# Designing a helical minibinder against an Enterococcus RinA family regulator

How can a small helical protein hold on to a surface where flexible lysines and arginines lie among aromatic rings? Charged groups give up water when they enter an interface, and new partners must repay that cost. This site on a RinA family phage transcriptional regulator from Enterococcus poses that problem.

Target sequence: MKKGTFKMLEGLIEDYPTMERYIKRVELEIEYPWQQSDDNVGGSRSTSATSATERAGLKLATDKHLRLLRERKKALDKTVQSAKPETIKIIRLWYWTKPRTKTWDGIAEEVGYSKRMCHLLRNEFIESLGKELGEIN

Starting binder, 69 residues: GLEEFKDKLEQIRDDHEQDMKLLNDQLAKSKDPEEKAKLIAEMVQDTESQIGTVIEALKEYLAEEAAAQ

Backbone model:
Amino acid sequence: MKKGTFKMLEGLIEDYPTMERYIKRVELEIEYPWQQSDDNVGGSRSTSATSATERAGLKLATDKHLRLLRERKKALDKTVQSAKPETIKIIRLWYWTKPRTKTWDGIAEEVGYSKRMCHLLRNEFIESLGKELGEIN
Amino acid sequence: GLEEFKDKLEQIRDDHEQDMKLLNDQLAKSKDPEEKAKLIAEMVQDTESQIGTVIEALKEYLAEEAAAQ
Repeated sequence: MKKGTFKMLEGLIEDYPTMERYIKRVELEIEYPWQQSDDNVGGSRSTSATSATERAGLKLATDKHLRLLRERKKALDKTVQSAKPETIKIIRLWYWTKPRTKTWDGIAEEVGYSKRMCHLLRNEFIESLGKELGEIN
Repeated sequence: GLEEFKDKLEQIRDDHEQDMKLLNDQLAKSKDPEEKAKLIAEMVQDTESQIGTVIEALKEYLAEEAAAQ
């Protein structure tokens, strides 16, 4: 797997615990756009075709972003659901514990595997996520 | 292939660097000489362990090259 793809997938895993909340926040921003301070005030006279075009472009980009977030969340849900308990323990200790409290040797000791096995299980989890997202074959 | 092997080595290095950052941060906060000695010993052990991981990655690469004949 290319390092850039691996790093991107690591970022998605790190974001997973907050992803549902973030998706809901984006959904509310589409439905209630007052925080964006666009033409929702008594401007009812936003008369520029350029302004209407800019607003349509923003909505389209936001809709695409939301679809991407939902796709990523769904892939992560499936990958987590399919993973072995020991793999999830490794992922929790390395990616979902902030600040991190254990080295890879410490993780290996806690889960009862070799360091090599822990790296393998983590890499297989990342690979499964990559396949689910269509980022790798 | 060679590019995939190089990417794996960079991943191994990145994991090690994150372990070292964790241990260095703890060492910088510690005021107990016995705790400091344990942290330094852990840093040495993690470095030795990384060398083993690199050797295993190299063995896998060489085996793949031999099979791709």

All structures and binding outcomes here are a prediction model's plausible estimates, not measurements.

The binder's first helix runs past target Lys3, Phe6, Trp104 and Arg122, while its second meets Lys115 and Arg116. Each design alters the running best, initially this starting binder.

## Design 1: D15E, D19S and S49E

Predicted binding is much weaker. Beforehand, binder Asp15 pairs with target Arg122, Asp19 hydrogen-bonds to the target's Trp104 backbone, and Ser49 to target Lys115. The variant has no reliable placement, and the three effects cannot be separated here.

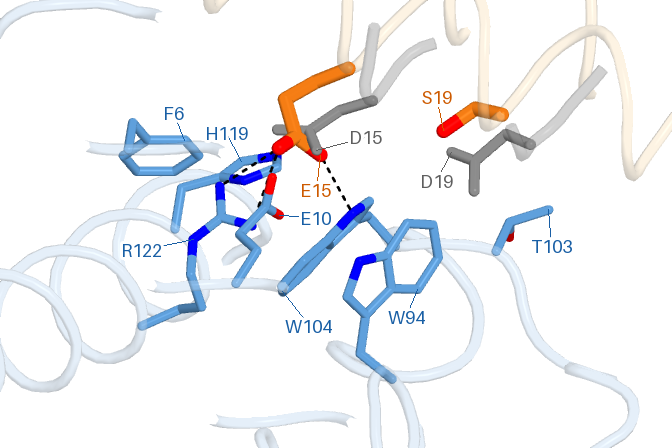
D15E and D19S near target Trp104 and Arg122, with old side chains gray, new ones orange and target residues blue. Each close-up shows one of several predicted models, with close polar atoms joined by dashes; the text follows the consensus of the predictions, so the two can differ.

## Design 2: D15E

Alone, this change strengthens predicted binding. The longer acid on the first helix keeps the salt bridge to target Arg122, adds a hydrogen bond to Trp104 and reaches Trp94. These gains may outweigh its new proximity to the target's negative Glu10. D15E is carried forward.

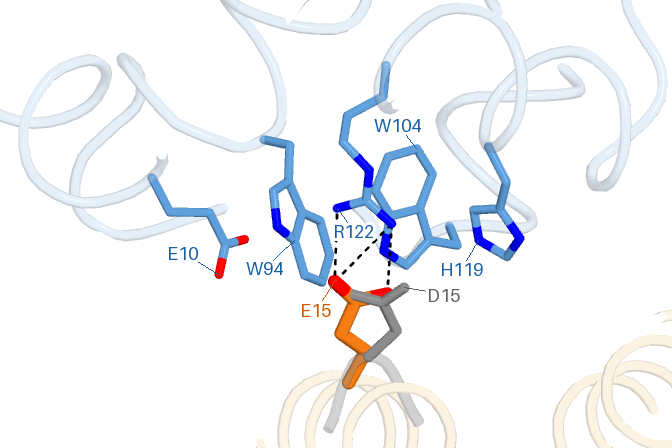
D15E among target Glu10, Trp94, Trp104 and Arg122.

## Design 3: Q11D

The design is predicted to bind far more weakly. Binder Gln11 rests against target Phe6, whereas aspartate leaves the complex uncertain. A shorter, charged side chain probably makes a poor neighbor for that ring.

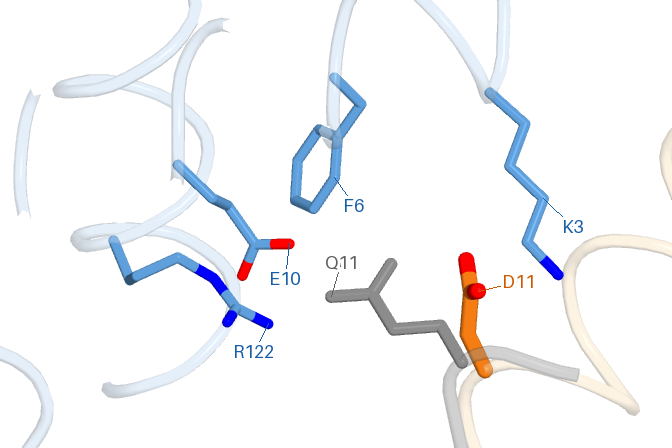
Q11D beside target Lys3 and Phe6.

## Design 4: E10Y, L22W and E56Y

Predicted binding falls sharply, and no dependable arrangement emerges. The changes remove the acids paired with target Lys3 and Arg116 and enlarge binder Leu22, which lies against the target loop from Thr101 to Thr103. Lost charge, crowding or both could be responsible.

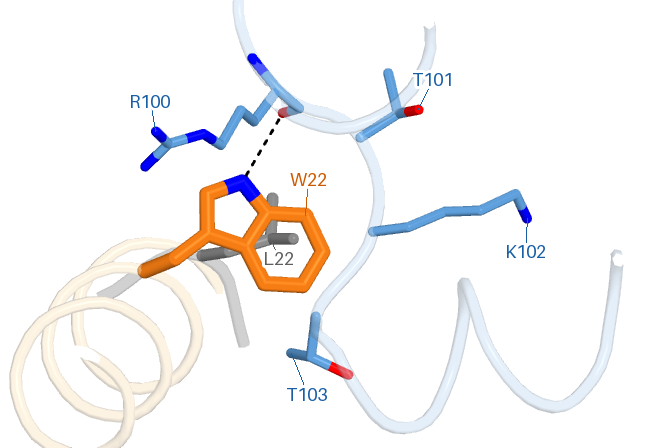
L22W at the target loop from Arg100 to Thr103.

## Design 5: D19A

Much weaker predicted binding follows. Binder Asp19 touches target Thr103 and hydrogen-bonds to the Trp104 backbone. Alanine's methyl group cannot make that bond, and the binder's position becomes uncertain, suggesting that the aspartate anchors the first helix.

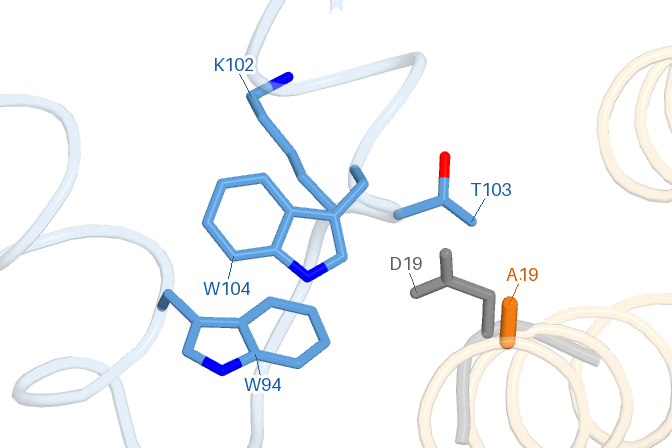
D19A overlaid on the earlier pose, near target Thr103 and Trp104.

## Design 6: E10W, D14R and S49T

Together these changes greatly weaken predicted binding. Tryptophan removes the acid paired with target Lys3, arginine brings positive charge near target Lys7, and threonine adds a branch where binder Ser49 bonds to target Asp105 and Lys115. Without a trustworthy complex, each remains a suspect.

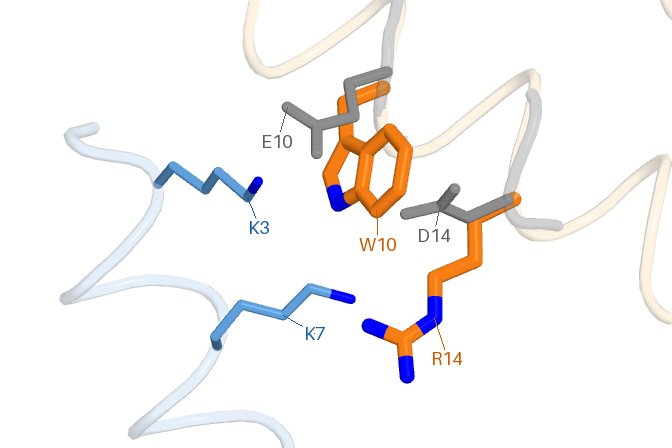
E10W and D14R overlaid on the earlier pose, beside target Lys3 and Lys7.

## Design 7: Q11D, D19S and S49E

Modelled binding is far weaker, with no settled placement. The replaced residues contact target Phe6, the Trp104 backbone, and Asp105 and Lys115, respectively. Q11D is damaging alone, so this result says little about its companions.

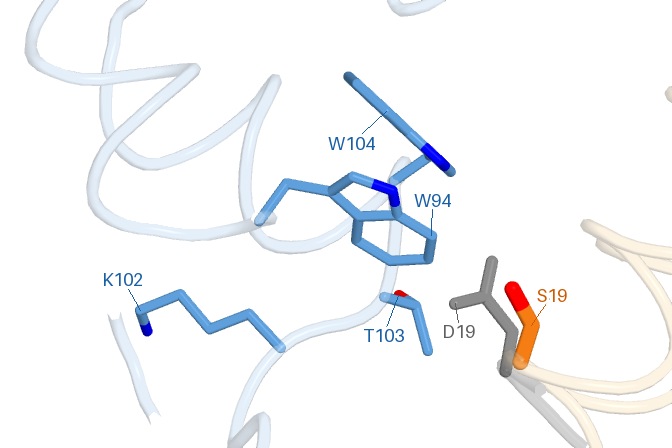
D19S near target Thr103 and Trp104.

## Design 8: E10Q

Predicted binding weakens. Binder Glu10 forms a salt bridge with target Lys3, which glutamine only grazes. Because the two side chains are similar in size, charge is the likely difference. A salt bridge regained between binder Asp46 and target Lys115 apparently does not compensate.

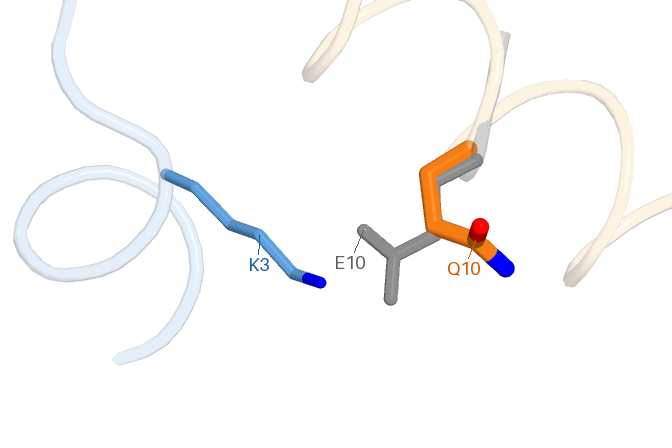
E10Q beside target Lys3.

## Design 9: E4K, D7K and E60G

The prediction is for much weaker binding, with no clear docking position. The binder loses acids near target Met1, Lys3 and Arg116, although Glu4 and Glu60 make only glancing contact. The lysines may be repelled by this basic surface, and glycine may loosen the second helix.

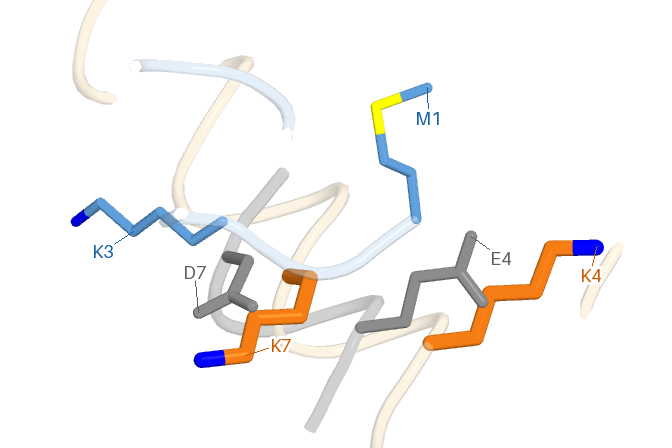
E4K and D7K near target Met1 and Lys3.

## Design 10: D46F

Predicted binding drops steeply. Binder Asp46, on the second helix, sits near the like charge of target Asp105, so a neutral residue might seem helpful. Yet the phenylalanine variant cannot be placed reliably, perhaps because its ring is too bulky for this polar spot.

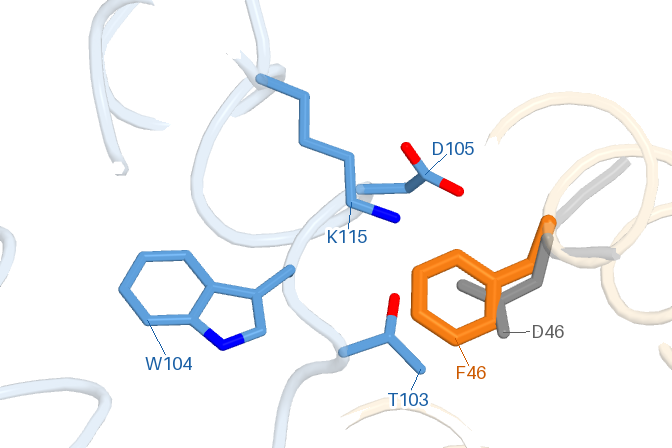
D46F overlaid on the earlier pose, near target Asp105 and Lys115.

## Design 11: E15I, D19I and E56N

This combination has far weaker predicted binding. The salt bridges to target Arg122 and Arg116 disappear, as does the bond to the Trp104 backbone. The binder shifts to another patch, with both isoleucines against target Leu28 and Asn56 lacking a steady partner. New hydrophobic contacts need not mean a better interface.

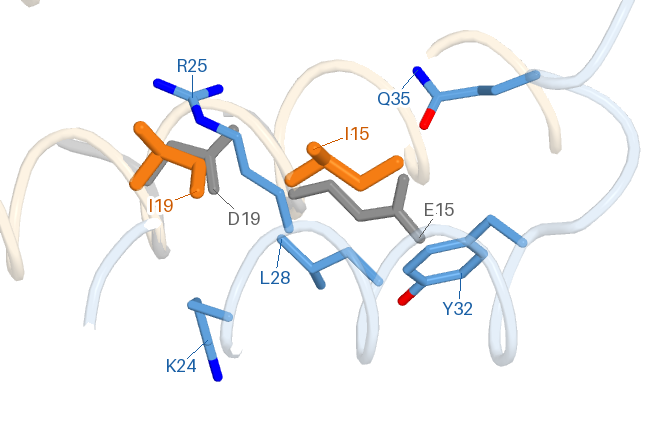
E15I and D19I near target Arg25, Leu28 and Tyr32, with the old binder overlaid on the new pose.

## Design 12: K8D

Predicted binding becomes stronger. Binder Lys8, on the first helix, has no consistent partner, while aspartate forms a salt bridge with target Arg116. Reversing the charge plausibly turns an idle position into an attractive one, though neighboring contacts also rearrange. K8D joins D15E in the running best.

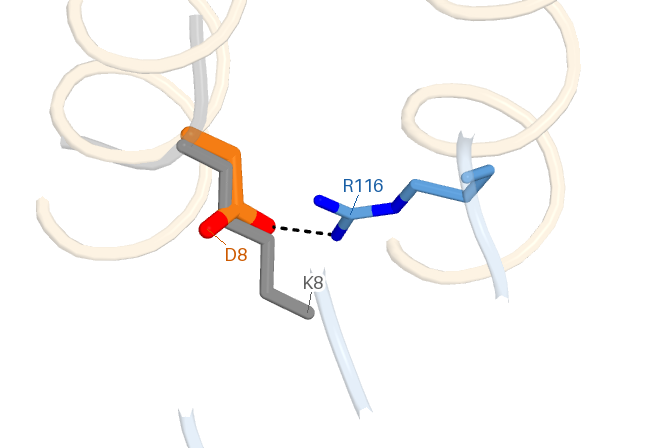
K8D beside target Arg116, with the old binder overlaid on the new pose.

## Design 13: D19E

Binding is predicted to be much weaker. Glutamate retains the bond to the target's Trp104 backbone, and even adds contact with Trp94 and a salt bridge to Lys115. The contacts do not explain the loss, though the extra length might strain the fit.

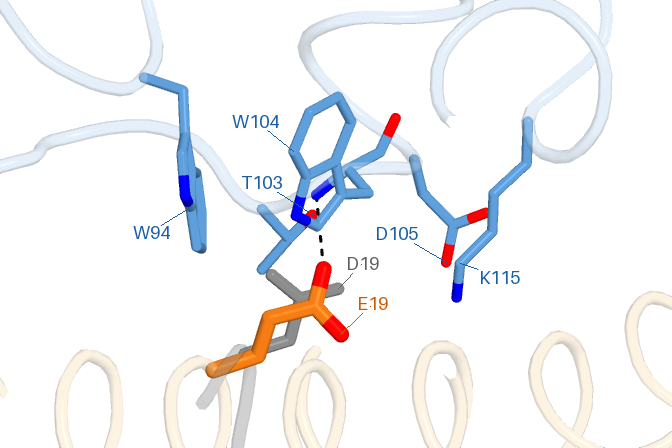
D19E among target Trp94, Trp104 and Lys115.

## Design 14: L39I

Predicted binding is essentially unchanged. Neither side chain at this second-helix position steadily touches the target, which fits a neutral result. The running best keeps Leu39.

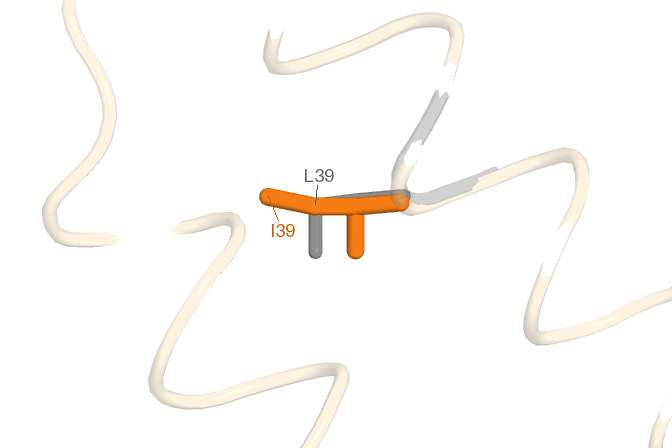
L39I, with no target residue close enough to draw.

## Design 15: D19H, E56W and E60A

A large loss of predicted binding results, and the binder's placement is unresolved. Along with Asp19 and its backbone bond, the binder gives up Glu56, which hydrogen-bonds to target Ser114, and Glu60, which pairs with target Arg116. Any of these losses could contribute.

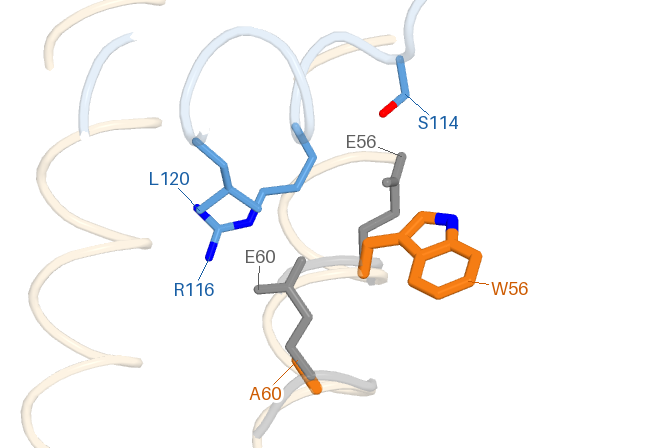
E56W and E60A overlaid on the earlier pose, near target Ser114 and Arg116.

## Design 16: E15D, D46A and T53I

Predicted binding is stronger, and all three changes are kept. Binder Ala46 removes a negative charge beside target Asp105, at the cost of a salt bridge to Lys115. Binder Ile53 lies against both target Lys115 and Arg116, where threonine meets only Arg116. Binder Asp15 still pairs with target Arg122 but loses the hydrogen bond to Trp104. Since glutamate is favored there in design 2, the gain may come from the second helix, but no variant isolates it.

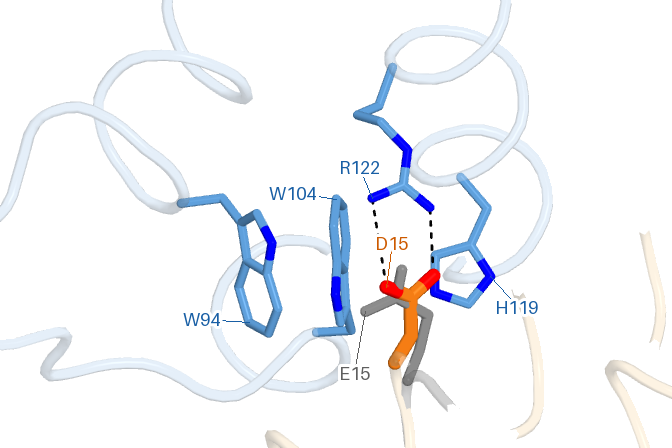
E15D near target Trp104, His119 and Arg122.

## The resulting binder

Design 16 is the best overall, with much stronger predicted binding than the start. Its net changes are K8D, D46A and T53I.

Final sequence: GLEEFKDDLEQIRDDHEQDMKLLNDQLAKSKDPEEKAKLIAEMVQATESQIGIVIEALKEYLAEEAAAQ

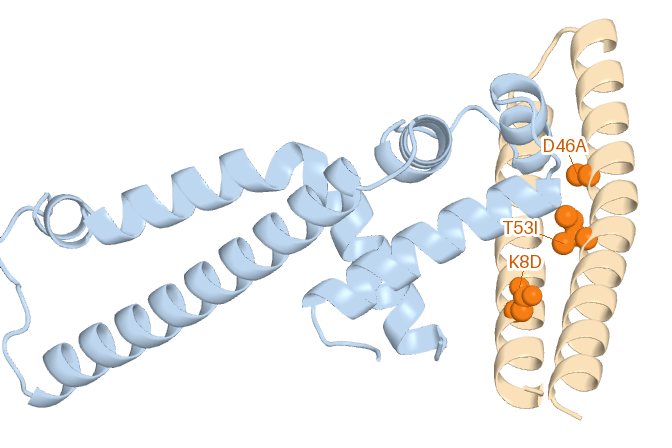
The final complex, with the target pale blue, the binder pale orange, and the side chains changed by K8D, D46A and T53I as orange spheres.

## What this target wants

The predictions favor well-placed acids facing the target's basic residues: binder Asp8 and Glu60 at Arg116, Asp14 at Lys3, and aspartate or glutamate at position 15 for Arg122. Glutamate also outperforms glutamine at binder position 10, although its salt bridge is absent from the final complex. Position 19 favors aspartate against the target's Trp104 backbone, and both alanine and glutamate fare far worse.

Uncharged binder residues complete the modelled interface. Gln11 meets target Phe6, Gln18 meets target Trp94 and Arg100, and Leu22 and Leu23 cover the target loop. On the second helix, Ser49 supplies hydrogen bonds, and the best combination has a small neutral residue at 46 and a hydrophobic one at 53.

The predictions argue against aspartate at binder position 11 and phenylalanine at 46. Less directly, because those changes come in groups, they also discourage trading interface acids for basic or bulky aromatic residues.